Designing a minibinder against an Allochromatium zinc ribbon protein

The target is a zinc ribbon domain-containing protein from Allochromatium, possibly a single domain of it.

Target sequence: MERCPNCRARLGEEANCRRCGLDLSRLIETEQAAERLLIAGVGHLLADEREAARQSLLRSRALHDTDLVGSLLDFLKYSEKHFNHG

Starting binder: SPAVAAALRALYRSRNGRRLLRAARRDGSPAQRRKAREVEREYERNPPDEIEGIPLSKEAILAYLELHALLDGDNPRLRALVDRLRRRVAQ

Structure prediction before any mutation:
Amino acid sequence: MERCPNCRARLGEEANCRRCGLDLSRLIETEQAAERLLIAGVGHLLADEREAARQSLLRSRALHDTDLVGSLLDFLKYSEKHFNHG
Amino acid sequence: SPAVAAALRALYRSRNGRRLLRAARRDGSPAQRRKAREVEREYERNPPDEIEGIPLSKEAILAYLELHALLDGDNPRLRALVDRLRRRVAQ
């Protein structure tokens, strides 16, 4: 997160926006939780644990929707299409 | 490598992947533009049919992540993640 969602001031390292005072700690924690879920989802992919990977990646996207997590979900979706002739 | 080729095709098939490829073709470094053309060429040469799955091998997963690390600009967090995962796989 590069800019305050309230006032769009560029953010430093503090848990509060210096311009408007918005407490960012919950947003920062949410983004960090999404990253842990993404990493866990990739770990599940590497262990060939498809359903666990899907659940972790879906939860990650629900917390912080990124191009990467969406693309990983697409990758998993295409790896699961195994139909007879069809 | 078949796993790498499959990862290239999977990227093009993804809507998020196509956005990344379009941006790389438009505004990318020479390396990013070359990689985007490689992905497009692989897809055109070997378009996946609807029923063919992508092998979920460690090589394919890492190749897919490496594509994102390259095409999404200088993303040091993603590159660090890929390096960590490679070390894990090598063990």
């Amino acid at each position: 997160m590069e800019r305050c969602p309230n006032c769009r001031a560029r953010l430093g390292e503090e848990a509060n926006c210096r311009r408007c005072g918005l407490d960012l700690s919950r947003l920062i924690e949410t983004e960090q939780a999404a990253e842990r879920l993404l990493i866990a989802g990739v770990g599940h992919l590497l262990a060939d644990e498809r359903e666990a990977a899907r659940q972790s990646l879906l939860r990650s996207r629900a917390l912080h929707d990124t191009d990467l997590v969406g693309s990983l979900l697409d990758f998993l979706k295409y790896s699961e299409k195994h139909f007879n002739h069809g | 490598s078949p796993a790498v080729a499959a990862a290239l095709r999977a990227l093009y098939r993804s809507r998020n992947g196509r956005r990344l490829l379009r941006a790389a073709r438009r505004d990318g470094s020479p390396a990013q533009r070359r990689k985007a053309r490689e992905v497009e060429r692989e897809y055109e040469r070997n378009p996946p049919d609807e029923i063919e799955g992508i092998p979920l091998s460690k090589e394919a997963i890492l190749a897919y992540l490496e594509l994102h690390a390259l095409l999404d600009g200088d993303n040091p967090r993603l590159r660090a993640l890929v390096d960590r995962l490679r070390r894990r796989v090598a063990q």

All structures and binding effects here are model predictions, not experimental findings.

1. Binder N16, in helix 2, lies against target G70 and S71, and binder loop residue L56 against target L45, R50, F75 and S79. Does N16I/L56E impair binding relative to the template, our best design so far and at present the starting one? Yes, predicted binding is severely impaired, and the candidate has no reliable pose. A charge at 56 may suit its largely hydrophobic neighbours poorly, though N16I could also contribute.

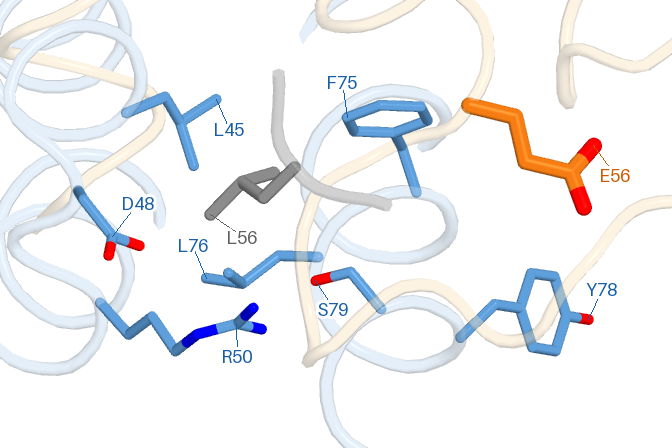
Binder L56E, overlaid on the template's pose near target L45, R50, F75 and S79, with the old side chain gray, the new one orange and target residues blue. Here and below, any dashes link polar atoms that lie close in one sampled model; only those that persist from model to model count as bonds in the text.

2. Binder Y64, in helix 4, hydrogen-bonds to target S71 and rests on L72 and F75, while binder L78, in helix 5, meets target L68. What happens to affinity when Y64E/L78I is introduced? Predicted affinity falls sharply. The binder sits differently, with E64 touching only target F75 and I78 making no lasting contact. Glutamate probably replaces a ring poorly on this surface.

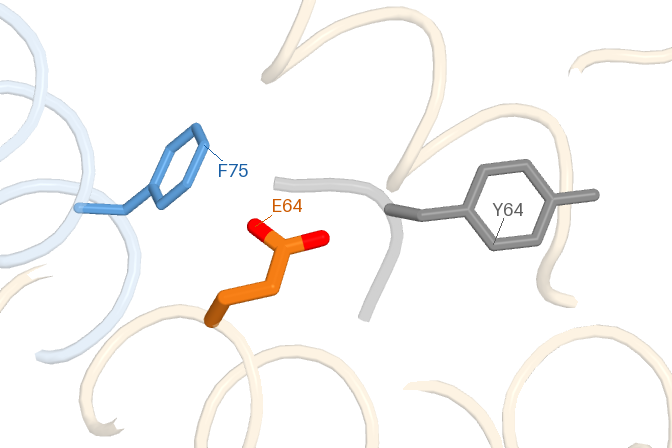
Binder Y64E beside target F75, with the old binder overlaid on the new pose.

3. With binder Y64 still on target S71, L72 and F75, and binder R84 in helix 5 grazing target I39, would Y64H/R84E be a gain or a loss? A predicted gain, and this candidate becomes the template. H64 covers the same target residues without tyrosine's hydrogen bonds, and E84 loses touch. A smaller ring may fit more comfortably, but the two substitutions cannot be separated.

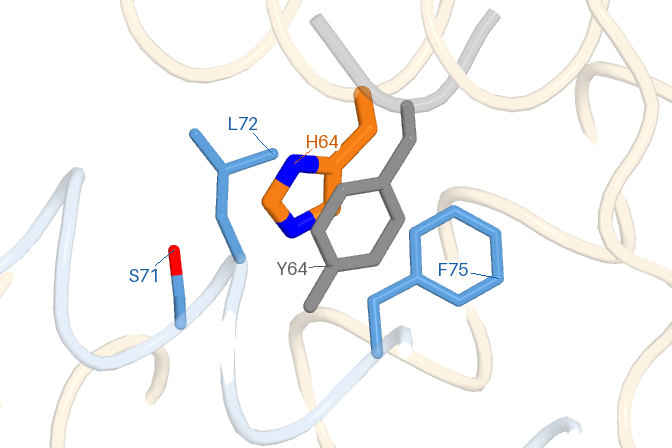
Binder Y64H with target S71, L72 and F75.

4. Binder L20, in helix 2, only brushes target D67, and binder E84 has no regular partner. Is L20K/E84R a gain or a loss, in your view? Seemingly a large loss, as modelled. K20 forms a salt bridge with target D67 and R84 grazes I39, but binder S14, N16 and H64 all stop packing against target S71. The new charge pair may not make up for that loosening.

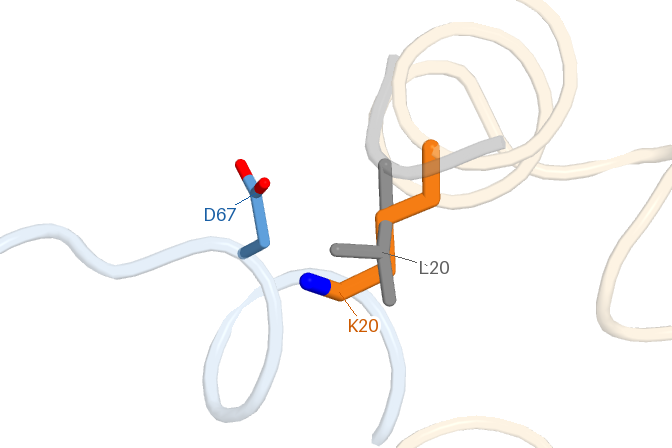
Binder L20K with target D67.

5. Binder loop residue G53 just reaches target Y78, and binder L85, in helix 5, rests on target L46. Does G53L/L85A impair binding? Yes, predicted binding is impaired. The pose changes, and neither new residue holds a contact. Shortening the side chain at 85 may remove a support that this template needs.

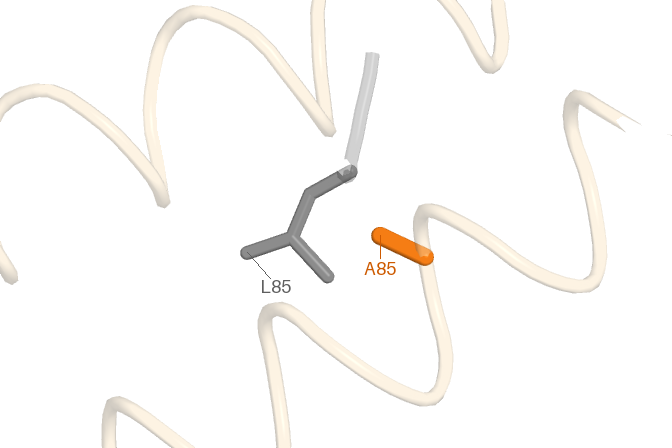
Binder L85A, with the old binder overlaid on the new pose and no target residue near enough to draw.

6. Binder L20 and G53 make only glancing contact with target D67 and Y78, respectively. What happens to affinity with L20K/G53L? Predicted affinity rises, and we have a new template. K20 lies against target D67 without a salt bridge, and L53 reaches S79, E80 and K81. Binder N16 and H64 gain hydrogen bonds to target D74 and S71. The broader, better-bonded interface probably helps, although each substitution has already lost in another pairing.

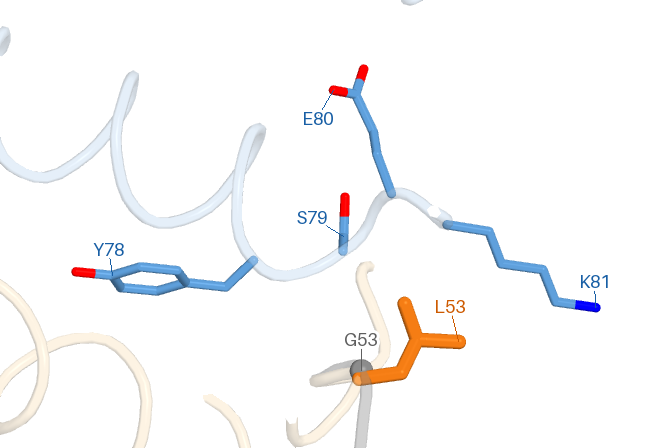
Binder G53L with target Y78, S79, E80 and K81.

7. Binder A60, in helix 4, sits against target F75, while binder E84 remains unengaged. Would A60S/E84R be a gain or a loss? A large predicted loss. S60 hardly reaches target F75, R84 only skims I39, and binder N16 loses its hydrogen bond to target D74. A hydroxyl may suit the phenyl ring less well than alanine's methyl does.

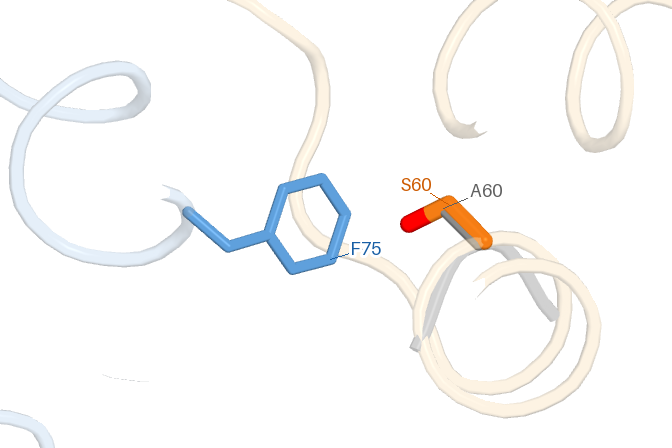
Binder A60S with target F75.

8. Binder L11, in helix 1, grazes target S71, and binder L85 rests on target L46. Would you call L11M/L85I a gain or a loss? The prediction is a heavy loss. M11 makes no stable contact, I85 moves to target V42, and binder S14 loses its hydrogen bond to target D74. Even similar hydrophobic residues differ in shape, which may be enough to shift the helices.

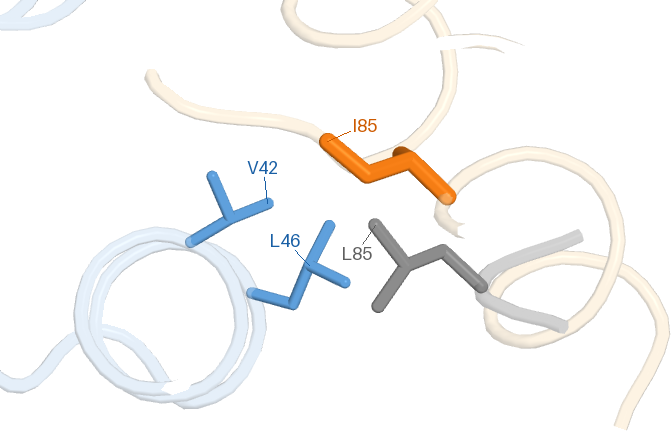
Binder L85I with target V42 and L46.

9. Binder N16 now touches target D67, G70 and S71 and hydrogen-bonds to D74, while binder V89, near the C-terminus, meets target L46. Does N16M/V89A impair binding? Yes, greatly, according to the prediction. A89 still reaches target L46, but M16 keeps only D67 and S71, and binder S14 comes away from target D74. Methionine may be too long for this close approach between the chains.

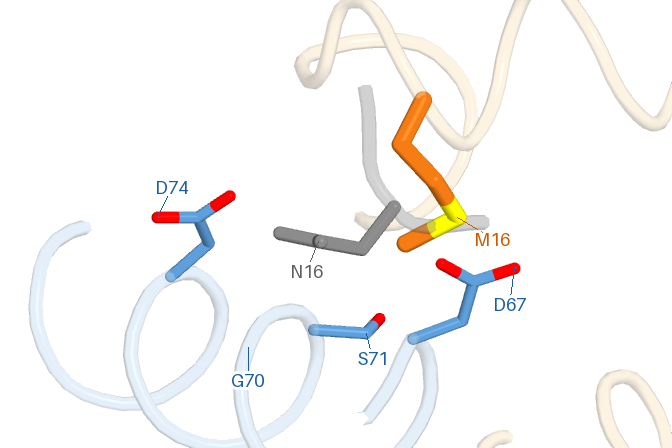
Binder N16M with target D67, G70, S71 and D74.

10. Binder L56 lies on target F75 and S79, and binder K58, in helix 4, on target L46. What happens to affinity with L56I/K58R? Predicted affinity drops steeply, and no dependable pose emerges. Both substitutions preserve the chemistry, so shape may matter here, but there are no trustworthy contacts to explain the result.

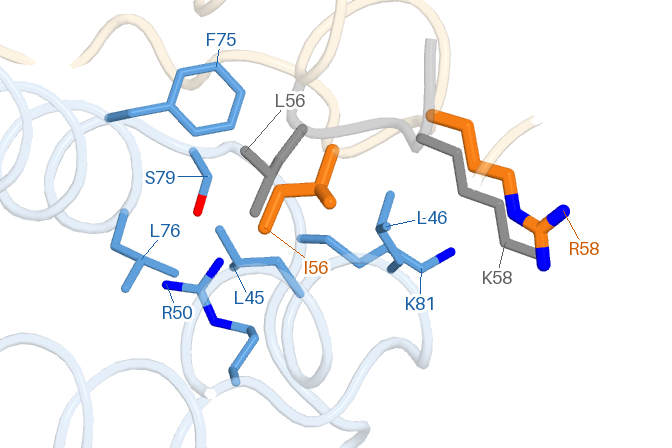
Binder L56I/K58R with target L45, L46, R50, F75 and S79.

11. Binder R13, in helix 1, lies along target Y78 and makes a backbone hydrogen bond to it. Binder H68, in helix 4, touches target L68 and hydrogen-bonds to S71. Would R13F/H68S be a gain or a loss? A large predicted loss, with no convincing placement on the target. Serine may be too short to do histidine's job, and phenylalanine lacks arginine's flexibility; either could matter.

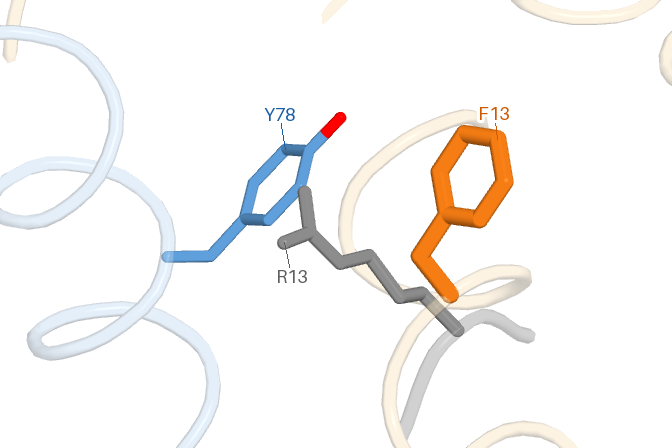
Binder R13F with target Y78.

12. Binder E84 still has no partner, and its neighbour L85 contacts target L46. What is your view of E84R/L85A, gain or loss? Seemingly a gain, as computed, and it becomes the template. R84 settles on target I39, while A85 only skims V42 and L46. Binder L81 gains target L38 and V42, and binder R88 hydrogen-bonds to the backbone of target G43. A smaller residue at 85 may let helix 5 seat more closely. Both substitutions have lost in other pairings, so the benefit seems to depend on context.

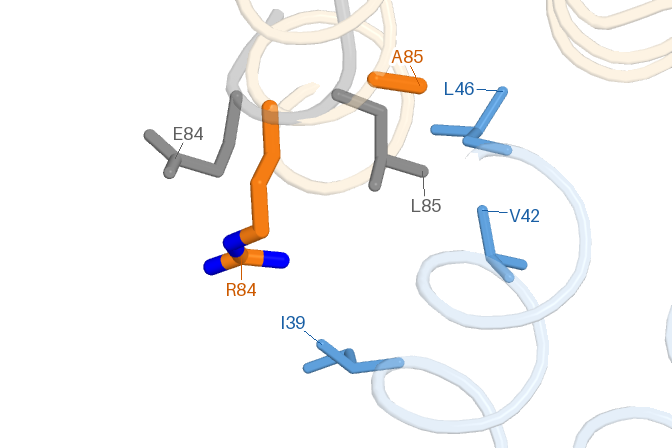
Binder E84R/L85A with target I39, V42 and L46.

13. Binder loop residue I54 contacts target F75 and Y78, bonding backbone to backbone with Y78. Binder R88, in helix 5, touches target G43 and L46 and hydrogen-bonds to G43. Does I54V/R88L impair binding? Yes, predicted binding suffers badly. V54 keeps the same contacts, but L88 retains only target L46. Binder N16 also loses its bond to target D74, and binder A60 leaves target F75. Several small losses may add up.

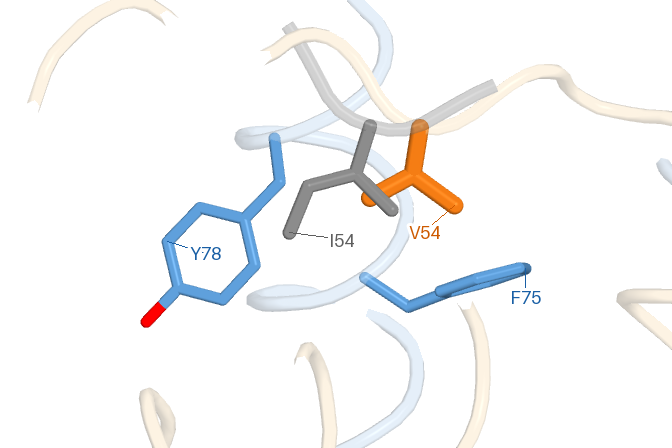
Binder I54V with target F75 and Y78.

14. Binder R15, in helix 2, brushes target D74, and binder L53 rests on target E80 and K81. What happens to affinity with R15Y/L53I? Predicted affinity holds about steady, so the template stays. Y15 is just as marginal, and I53 meets target S79 and K81. These peripheral positions seem tolerant. Binder R88's bond to target G43 disappears too, suggesting that it is dispensable.

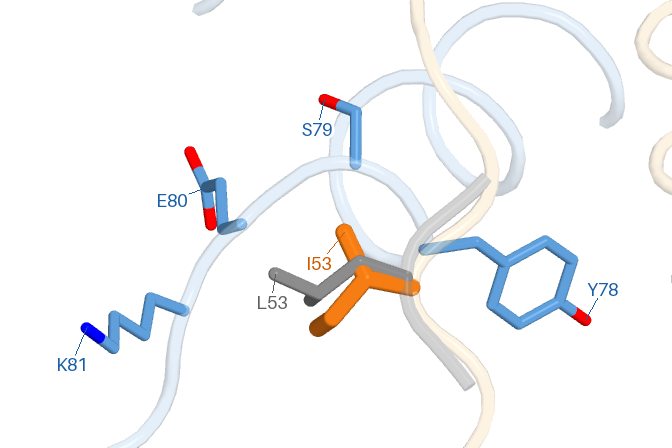
Binder L53I with target Y78, S79, E80 and K81.

15. Binder R13 holds target Y78, and binder A60 abuts target F75. Would R13F/A60W be a gain or a loss? A large predicted loss. W60 still meets target F75, but F13 lets go of Y78, and binder S14 parts from target D74. Tryptophan may crowd a spot sized for alanine, although R13F appears in an earlier loss as well.

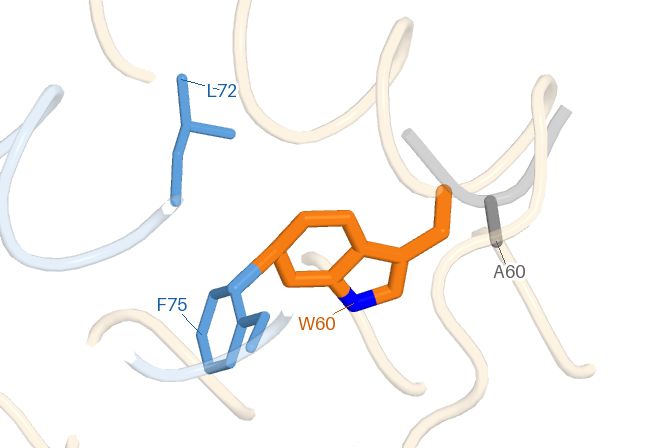
Binder A60W with target L72 and F75.

16. Binder R13 packs and bonds with target Y78, and binder K58 leans on target L46. Do you expect R13W/K58L to be a gain or a loss? The model indicates a large loss. Both new residues keep their partners, but the backbone hydrogen bond at 13 disappears, as does binder L65's contact with target L72. An aromatic ring at 13 seems unable to preserve arginine's arrangement, though K58L may share the blame.

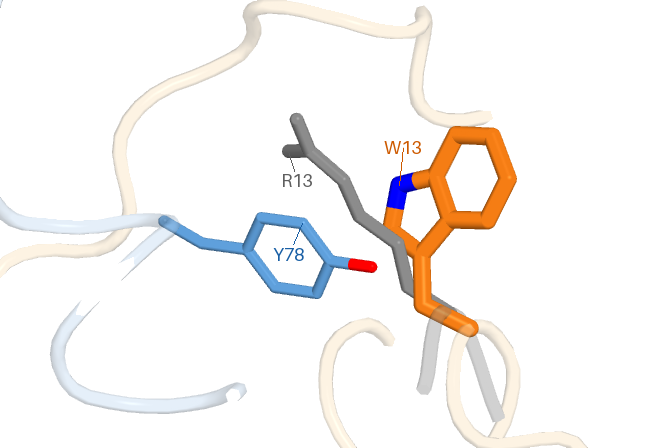
Binder R13W with target Y78.

17. Binder loop residue E52 scarcely touches target Y78, and binder R77, in helix 5, scarcely touches target E35. Does E52F/R77M impair binding? Yes, predicted binding is far weaker. F52 packs against target Y78, and M77 against E35, L38 and I39. Meanwhile binder N16, A60 and H64 lose contacts with target D74, F75 and L72, respectively. Extra packing at the edges may come at the centre's expense.

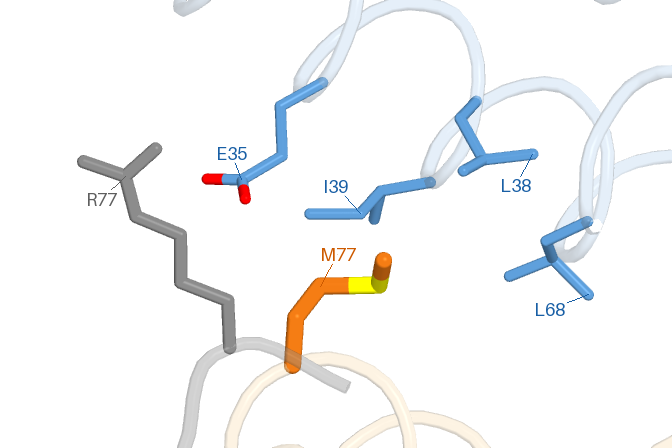
Binder R77M with target E35, L38, I39 and L68.

18. Binder N16 sits on target D67, G70 and S71 and bonds to D74, while binder R88 engages target G43 and L46. What happens to affinity with N16H/R88T? Predicted affinity is essentially unchanged, and the template stands. H16 keeps the packing and hydrogen-bonds to target D67 instead, while T88 touches only L46. Histidine apparently fits here, and position 88 again manages without its bond.

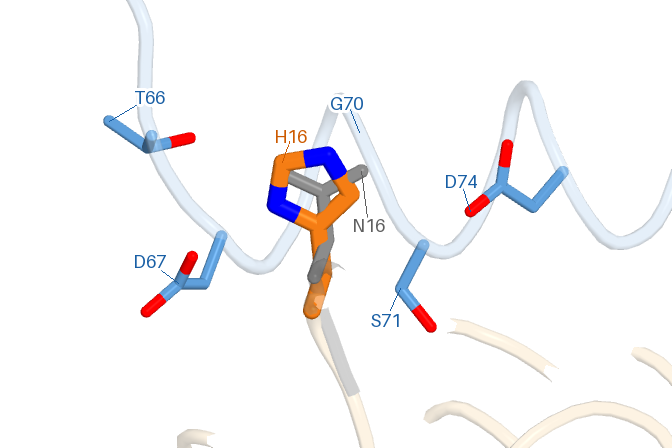
Binder N16H with target D67, G70, S71 and D74.

19. Binder N16 has those same partners, and binder L53 lies on target E80 and K81. Would N16A/L53E be a gain or a loss? Neither one, by prediction, so the template is retained. A16 still covers target D67, G70 and S71 without a hydrogen bond, and E53 touches S79. Fit may matter more than bonding at 16, and position 53 evidently need not be hydrophobic.

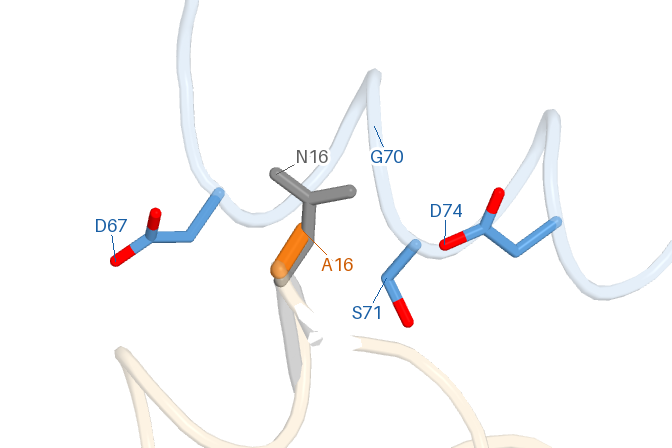
Binder N16A with target D67, G70, S71 and D74.

The best design overall is candidate 12, which has a confidently modelled interface and is predicted to bind far better than the start. It carries L20K/G53L/Y64H/L85A, with position 84 restored to arginine.

Final binder: SPAVAAALRALYRSRNGRRKLRAARRDGSPAQRRKAREVEREYERNPPDEIELIPLSKEAILAHLELHALLDGDNPRLRALVDRARRRVAQ

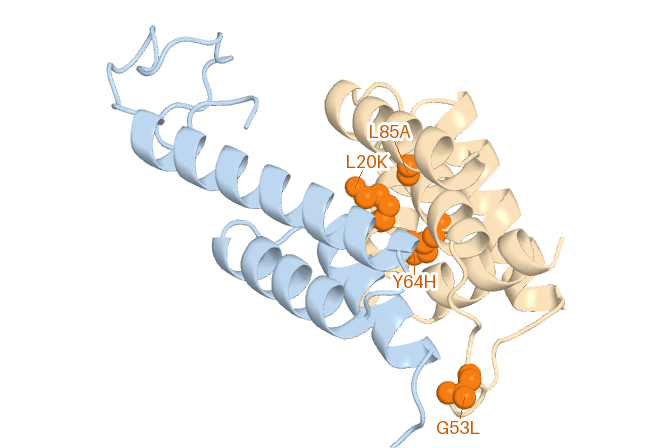
The final complex, with the target pale blue, the binder pale orange and side chains that differ from the start shown as orange spheres.

What does this target want? Every candidate pairs two substitutions, so these preferences are inferences. The predictions favor close packing around target F75, supplied by binder A10, I54, L56, A60 and H64, with a small nonpolar residue at 60 and a compact ring at 64. They also favor keeping binder R13 and the I54 backbone against target Y78.

Along target D67, S71 and D74, the favored binder residues are mostly polar: S14, R19, K20, H64 and H68. Binder position 16 accepts asparagine, histidine or alanine, whereas isoleucine and methionine appear only in losses. The hydrophobic stretch from target L38 to L46 is met by binder I61 and L81 and the long side chains of K58 and R84, with alanine at 85 favored alongside R84. Binder positions 15, 53 and 88 allow some variation.

The predictions argue against aromatic residues at binder 13, glutamate at 64, and replacing L56, K58 or A60. They also disfavor adding contacts at the rim when doing so loosens the hold on target S71 through F75.